# Interface review of a minibinder against a PD(D/E)XK endonuclease domain-containing protein

Target sequence: MTSAFKRPKLSTQQVGAAGEHFVAAEIHRRGGYAVTFSGNMHDIDLLASDANHDRVISIQVKTKTAGTWQTSTKRGKKRRAPEAETKYWVLVDLGNEHPEFYVVPLWWMENDIHKAHSKYLADSGGHRVKNDASTHHAIPVSRIAQWKDQWDVLEILPKV

Starting binder sequence: MSDELKKRAETVAKEVDANPGADPIAHKFADILKSAVDSGGDNPEKYRIVIAYLKKELEKADK

The target was a PD(D/E)XK endonuclease domain-containing protein from Mycobacteriaceae, possibly one domain of it, and the binder was a 63-residue minibinder. All structures and changes in binding came from computer predictions, with nothing measured at the bench.

The site was largely nonpolar, comprising the target's Y33, V35, L47 and V56 on strands and its F37, M41, I44 and H53 in loops. Binder helix 2 presented I25, K28, F29 and I32, mostly to the loop around target M41. Helix 3 presented E45, K46, R48, I49, V50 and Y53 to the strands and neighbouring loops.

## Round 1: D23T, K46L, R48K and Y53F

In the starting binder, K46 lay against target V35 and F37, R48 against H53, and Y53 against L47 and V56. Loop residue D23 had no consistent contact.

Together the edits were predicted to be neutral, and the start remained the running best. Binder L46 added target L47, F53 exchanged L47 for D54 and R55, and neither T23 nor K48 held a contact. The binder also shifted: its I25 and K28 left target M41 for T86, its F29 lost target F37, and its K28 approached the like-charged target K87. Gains and losses may have cancelled.

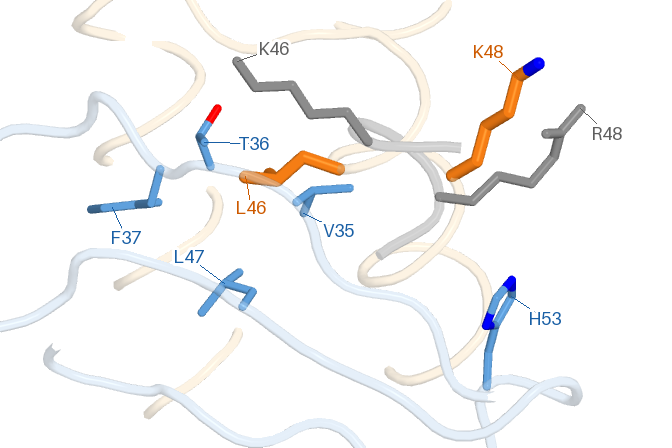
K46L and R48K near target V35, F37, L47 and H53, with old side chains gray, new ones orange and target residues blue. Here and below, any dashes link polar atoms that lie close in one sampled model; the text counts only contacts that most of the models share.

## Round 2: I25T, E45L, R48K and K56I

Binder I25 touched target M41 and I44, while E45 touched Y33 and hydrogen-bonded to H53. Binder R48 also met target H53, and K56 grazed D54.

Predicted affinity increased, and all four edits were carried into the new running best. Binder L45 rested on target Y33 and V35, I56 reached V56, and I49 gained H53, while T25 and K48 only brushed their predecessors' partners. Nonpolar coverage of the strands plausibly outweighed the lost hydrogen bond, though no single edit could be credited.

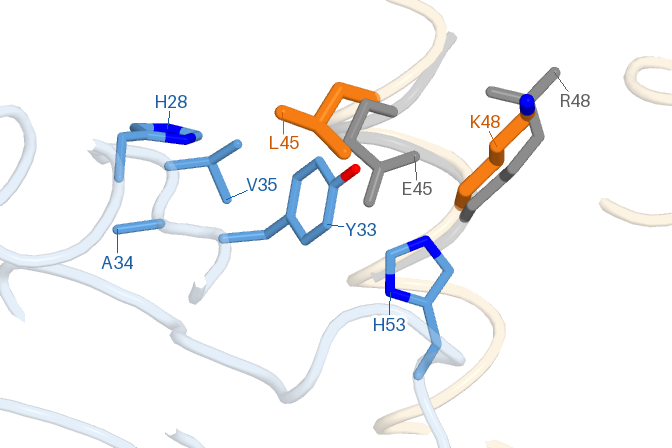
E45L and R48K beside target Y33, V35 and H53.

## Round 3: F29E, K46Y, I49K and I56D

In the running best, F29 sat among target F37, M41, I44 and L47, and I49 among Y33, V35, L47 and H53. Binder K46 touched target V35 and F37 and hydrogen-bonded to the T36 backbone, while I56 met target V56.

The set was predicted to be strongly deleterious, and the binder could not be placed reliably. Putting three charges against mostly nonpolar surface, where they would lose hydration, was a likely cause.

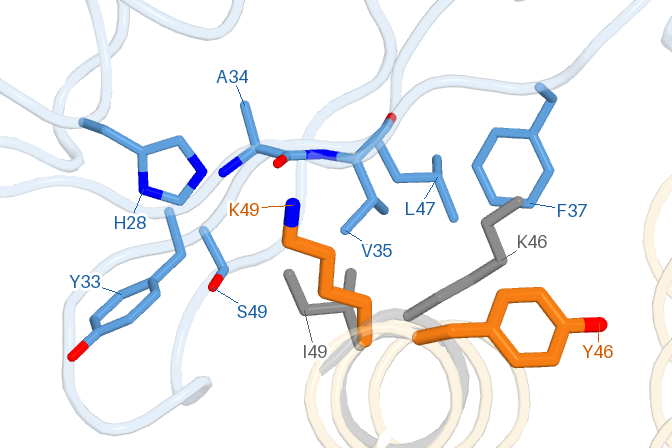
I49K and K46Y laid onto the earlier design's pose, near target Y33, V35, F37 and L47.

## Round 4: F29E, K46L, K48N and Y53M

Binder F29 and K46 shared target F37, K48 skimmed target H53, and Y53 covered target L47 and V56.

Predicted affinity decreased sharply, leaving no trustworthy arrangement of the complex. F29E recurred from round 3, making a charge in that hydrophobic cluster a suspect, but the other edits could have contributed.

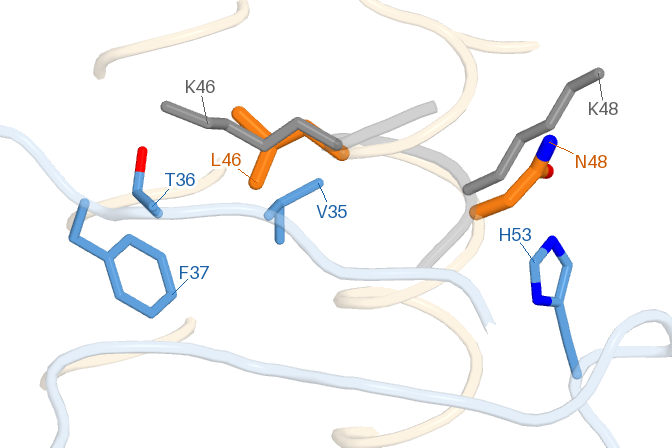
K46L and K48N with target V35, T36, F37 and H53.

## Round 5: F29L

This edit replaced the binder ring that touched target F37, M41, I44 and L47.

It was predicted to be very harmful. Leucine kept target F37 and M41 but lost I44 and L47. Since nothing else was edited, hydrophobic character alone appeared insufficient here: the larger, flat ring was probably needed to span the cluster from loop to strand.

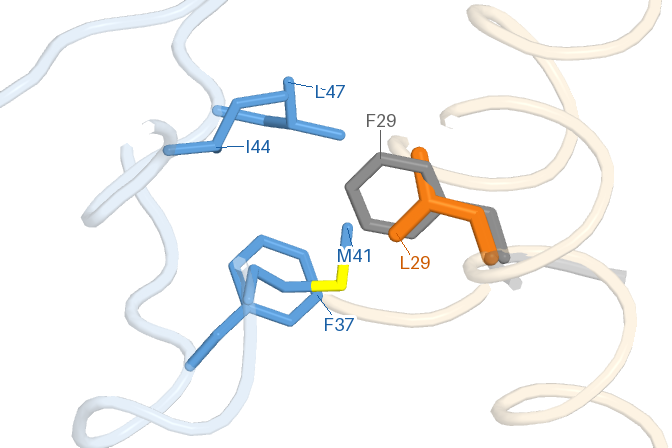
F29L among target F37, M41, I44 and L47.

## Round 6: K28E, I32R, K46S and Y53H

Binder K28 leaned on target M41, I32 on F37, K46 on V35, T36 and F37, and Y53 on L47 and V56.

A large decrease in predicted affinity followed. Binder E28 hydrogen-bonded to target H42 and R32 to the S38 backbone, and the new histidine kept the tyrosine's partners. However, R32 and S46 both lost target F37, and S46 also gave up the T36 bond and most contact with V35. The new polar contacts apparently could not replace what was lost.

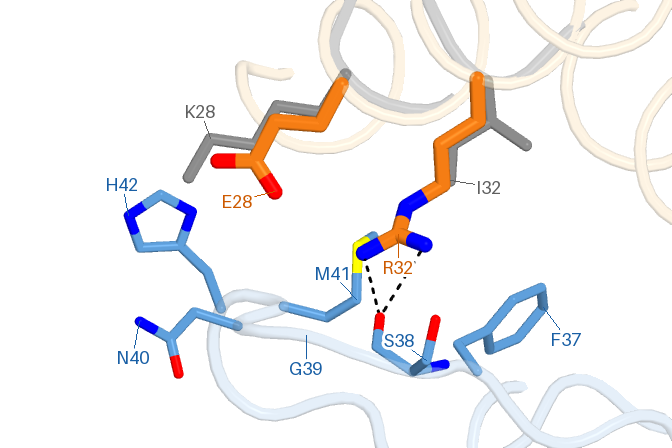
I32R and K28E along the target segment from F37 to H42.

## Round 7: L45Y

Binder L45 lay across target Y33 and V35.

Tyrosine was predicted to be deleterious. It retained target Y33 but not V35, which the starting glutamate had also missed. Leucine's advantage may therefore have been a shape that reached both.

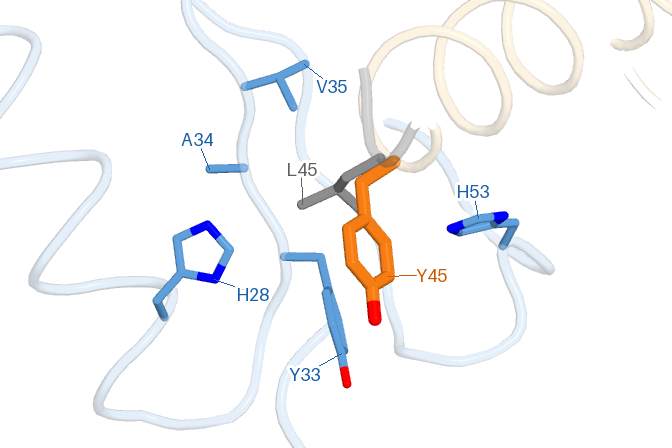
L45Y next to target Y33, V35 and H53.

## Round 8: N43D

N43 sat in a binder loop without a lasting target contact.

The edit was predicted to be harmless, but brought no gain and was not kept. Aspartate found no partner either, so its charge probably remained in solvent.

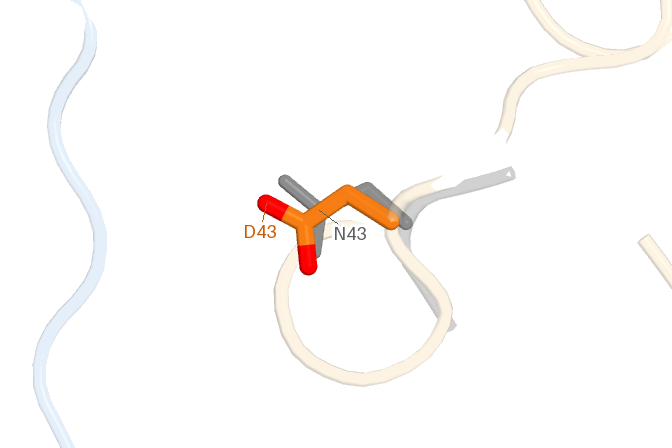
N43D, with no target residue close enough to draw.

## Round 9: L45K, K46E, I49V and Y53F

Binder L45, K46 and I49 converged on target V35, with I49 also touching Y33, L47 and H53. Binder Y53 met target L47 and V56.

This combination was predicted to be severely harmful. Binder K45 lost target V35, E46 lost F37 and the T36 bond, and the shorter V49 lost Y33 and H53. Binder F53 kept both partners, and K48 settled against target H53. Thinner packing along helix 3 was the likely cause, though the edits could not be separated.

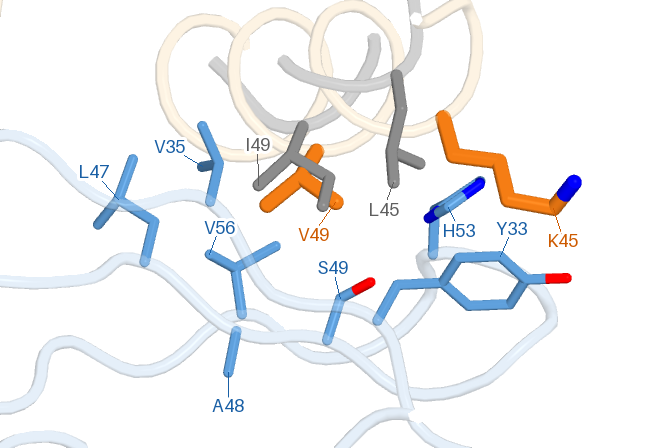
I49V and L45K facing target Y33, V35, L47 and H53.

## Round 10: I56V

The binder's I56 rested against the target's V56.

Predicted affinity hardly changed, and isoleucine was retained. The shorter valine made no consistent contact, suggesting that this peripheral interaction contributed little by itself.

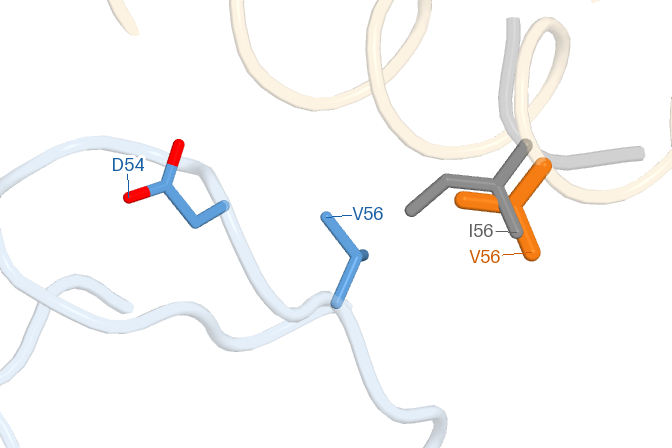
Binder edit I56V near target D54 and V56.

## Round 11: F29K, K46P, I49K and Y53D

Binder F29, I49 and Y53 all touched target L47, while K46 lay along target V35 to F37.

The edits were predicted to be highly deleterious, and no dependable pose emerged. Charges replaced much of the nonpolar face, and proline may also have disturbed helix 3.

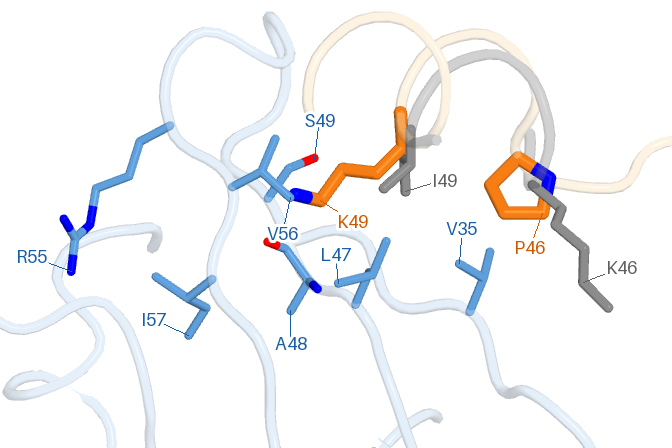
I49K and K46P superimposed on the earlier design's pose, with target V35, L47, S49 and V56.

## Round 12: L45K, K46F, I49N and K60Y

Binder L45, K46 and I49 surrounded target V35, whereas K60 only grazed target T86.

Predicted affinity decreased steeply, and the binder's position was too uncertain to assign contacts. Polar side chains at binder positions 45 and 49 probably matched target Y33 and V35 poorly.

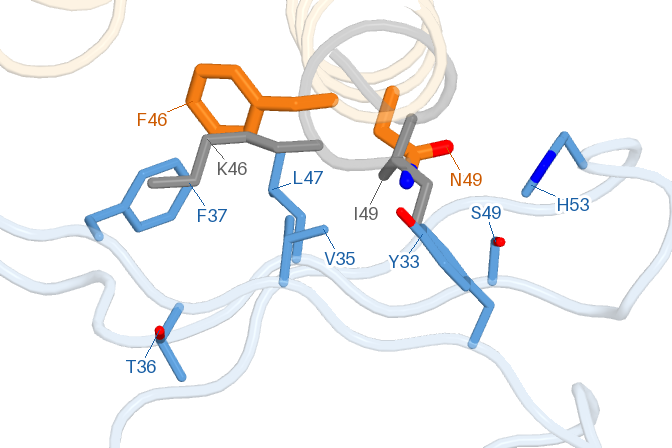
I49N and K46F with target Y33, V35, F37 and L47.

## Round 13: F29L, K46I, K48Q and I49L

Binder F29 spanned target F37, M41, I44 and L47. Binder K46 and I49 shared target V35, and K48 brushed target H53.

The variant was predicted to be strongly harmful. Binder L29 again lost target I44 and L47, I46 kept only V35, and the binder's I32 and I56 lost their partners. Binder L49 traded target Y33 for A34, A48 and S49, while Q48 met H53 and T25 met I44. F29L had been very costly alone and could account for the result, leaving the other edits unresolved.

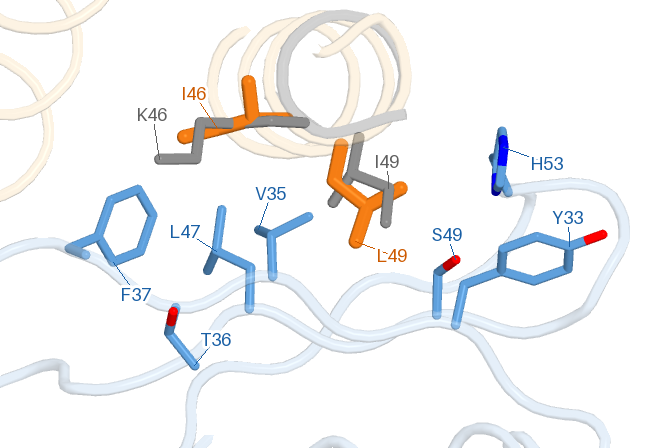
I49L and K46I beside target Y33, V35, F37, L47 and S49.

## Round 14: D23T

D23, in the binder loop before helix 2, had no regular partner on the target.

Threonine was predicted to be beneficial and joined the running best. It made no steady contact either, so the contacts did not explain the gain. The same edit had been in round 1's neutral set, where its companions or the different background may have masked it.

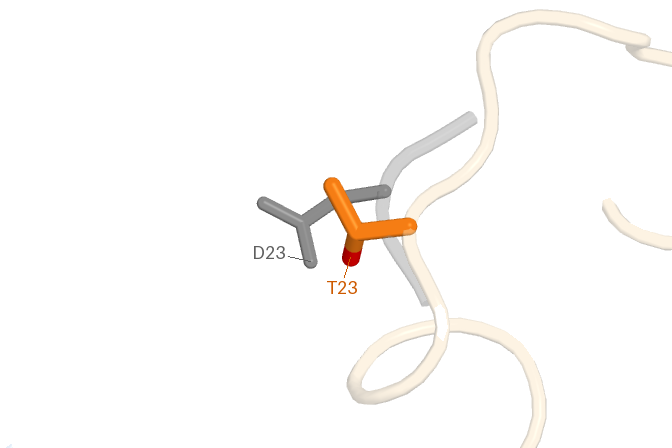
D23T, with no target residue within drawing range.

## Round 15: Y53F

Binder Y53 covered target L47 and V56.

Removing its hydroxyl was predicted to be neutral, and tyrosine stayed. Phenylalanine touched the same residues, implying that the ring supplied the useful contact.

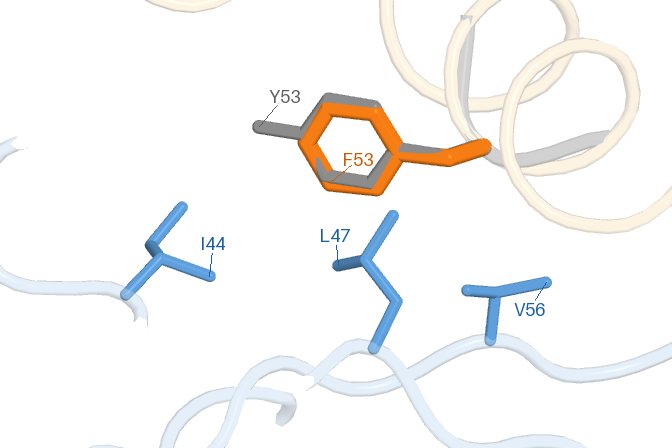
Y53F near target I44, L47 and V56.

## Round 16: N19H

Binder loop residue N19 made no persistent contact with the target.

Predicted affinity was essentially unchanged, and the edit was not carried forward. Histidine likewise stayed out of the interface, which probably explained the indifference.

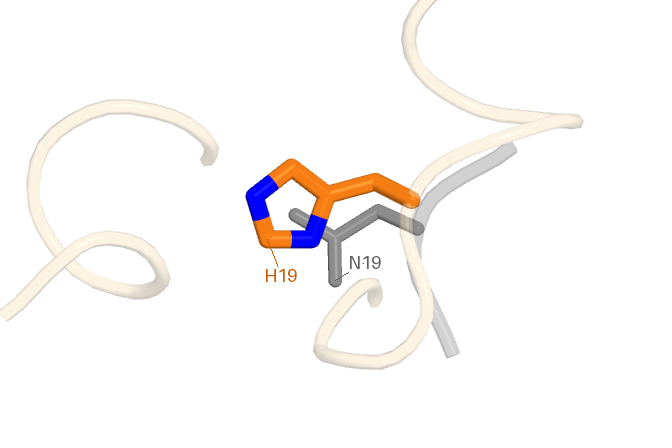
N19H, with no target residue near enough to show.

## Round 17: L45S, K46A, A52F and K60L

Binder L45 touched target Y33 and V35, and K46 engaged V35, T36 and F37. Binder A52 lightly met target H53 and V56, and K60 skimmed T86.

The edits were predicted to be very deleterious, with no reliable placement of the binder. Shortening positions 45 and 46 probably removed useful packing, and the bulky F52 may have crowded the interface.

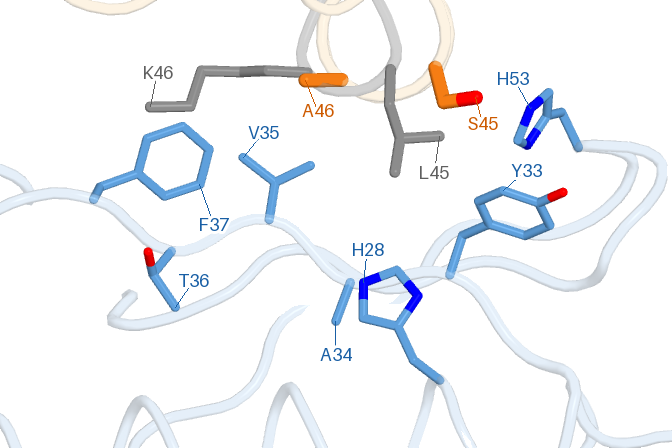
L45S and K46A with target Y33, V35, T36 and F37.

## The design with D23T, I25T, E45L, R48K and K56I

The best design overall combined the edits of rounds 2 and 14. Its predicted affinity was far above that of the start, and its interface was modelled with confidence.

Final sequence: MSDELKKRAETVAKEVDANPGATPTAHKFADILKSAVDSGGDNPLKYKIVIAYLKIELEKADK

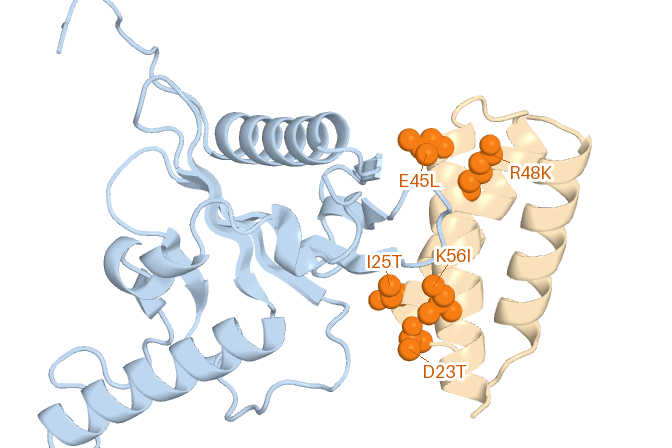
The final complex, with the target pale blue, the binder pale orange and side chains that differ from the start as orange spheres.

## What the predictions favored

The predictions favored a nonpolar face on two helices, covering the target's Y33, V35, F37, M41, I44 and L47. The clearest preferences were phenylalanine at binder position 29, where even leucine fell far short, and leucine at 45, which reached both target Y33 and V35.

Binder I49 and K46 also appeared to carry the interface, the first as a branched hydrophobe on the strands and the second through packing and a hydrogen bond to the target's T36 backbone. Neither was edited alone, and leucine at 46 occurred in a neutral set. Binder I32 and V50 covered target F37, and K28 lay against target M41. Binder position 53 accepted tyrosine or phenylalanine, and 56 accepted isoleucine or valine. Away from the interface, threonine was preferred to aspartate at 23 for no evident reason.

The predictions disfavored sets that put charged or small polar residues at binder positions 29, 45 or 49, and one that traded packing on target F37 for peripheral hydrogen bonds.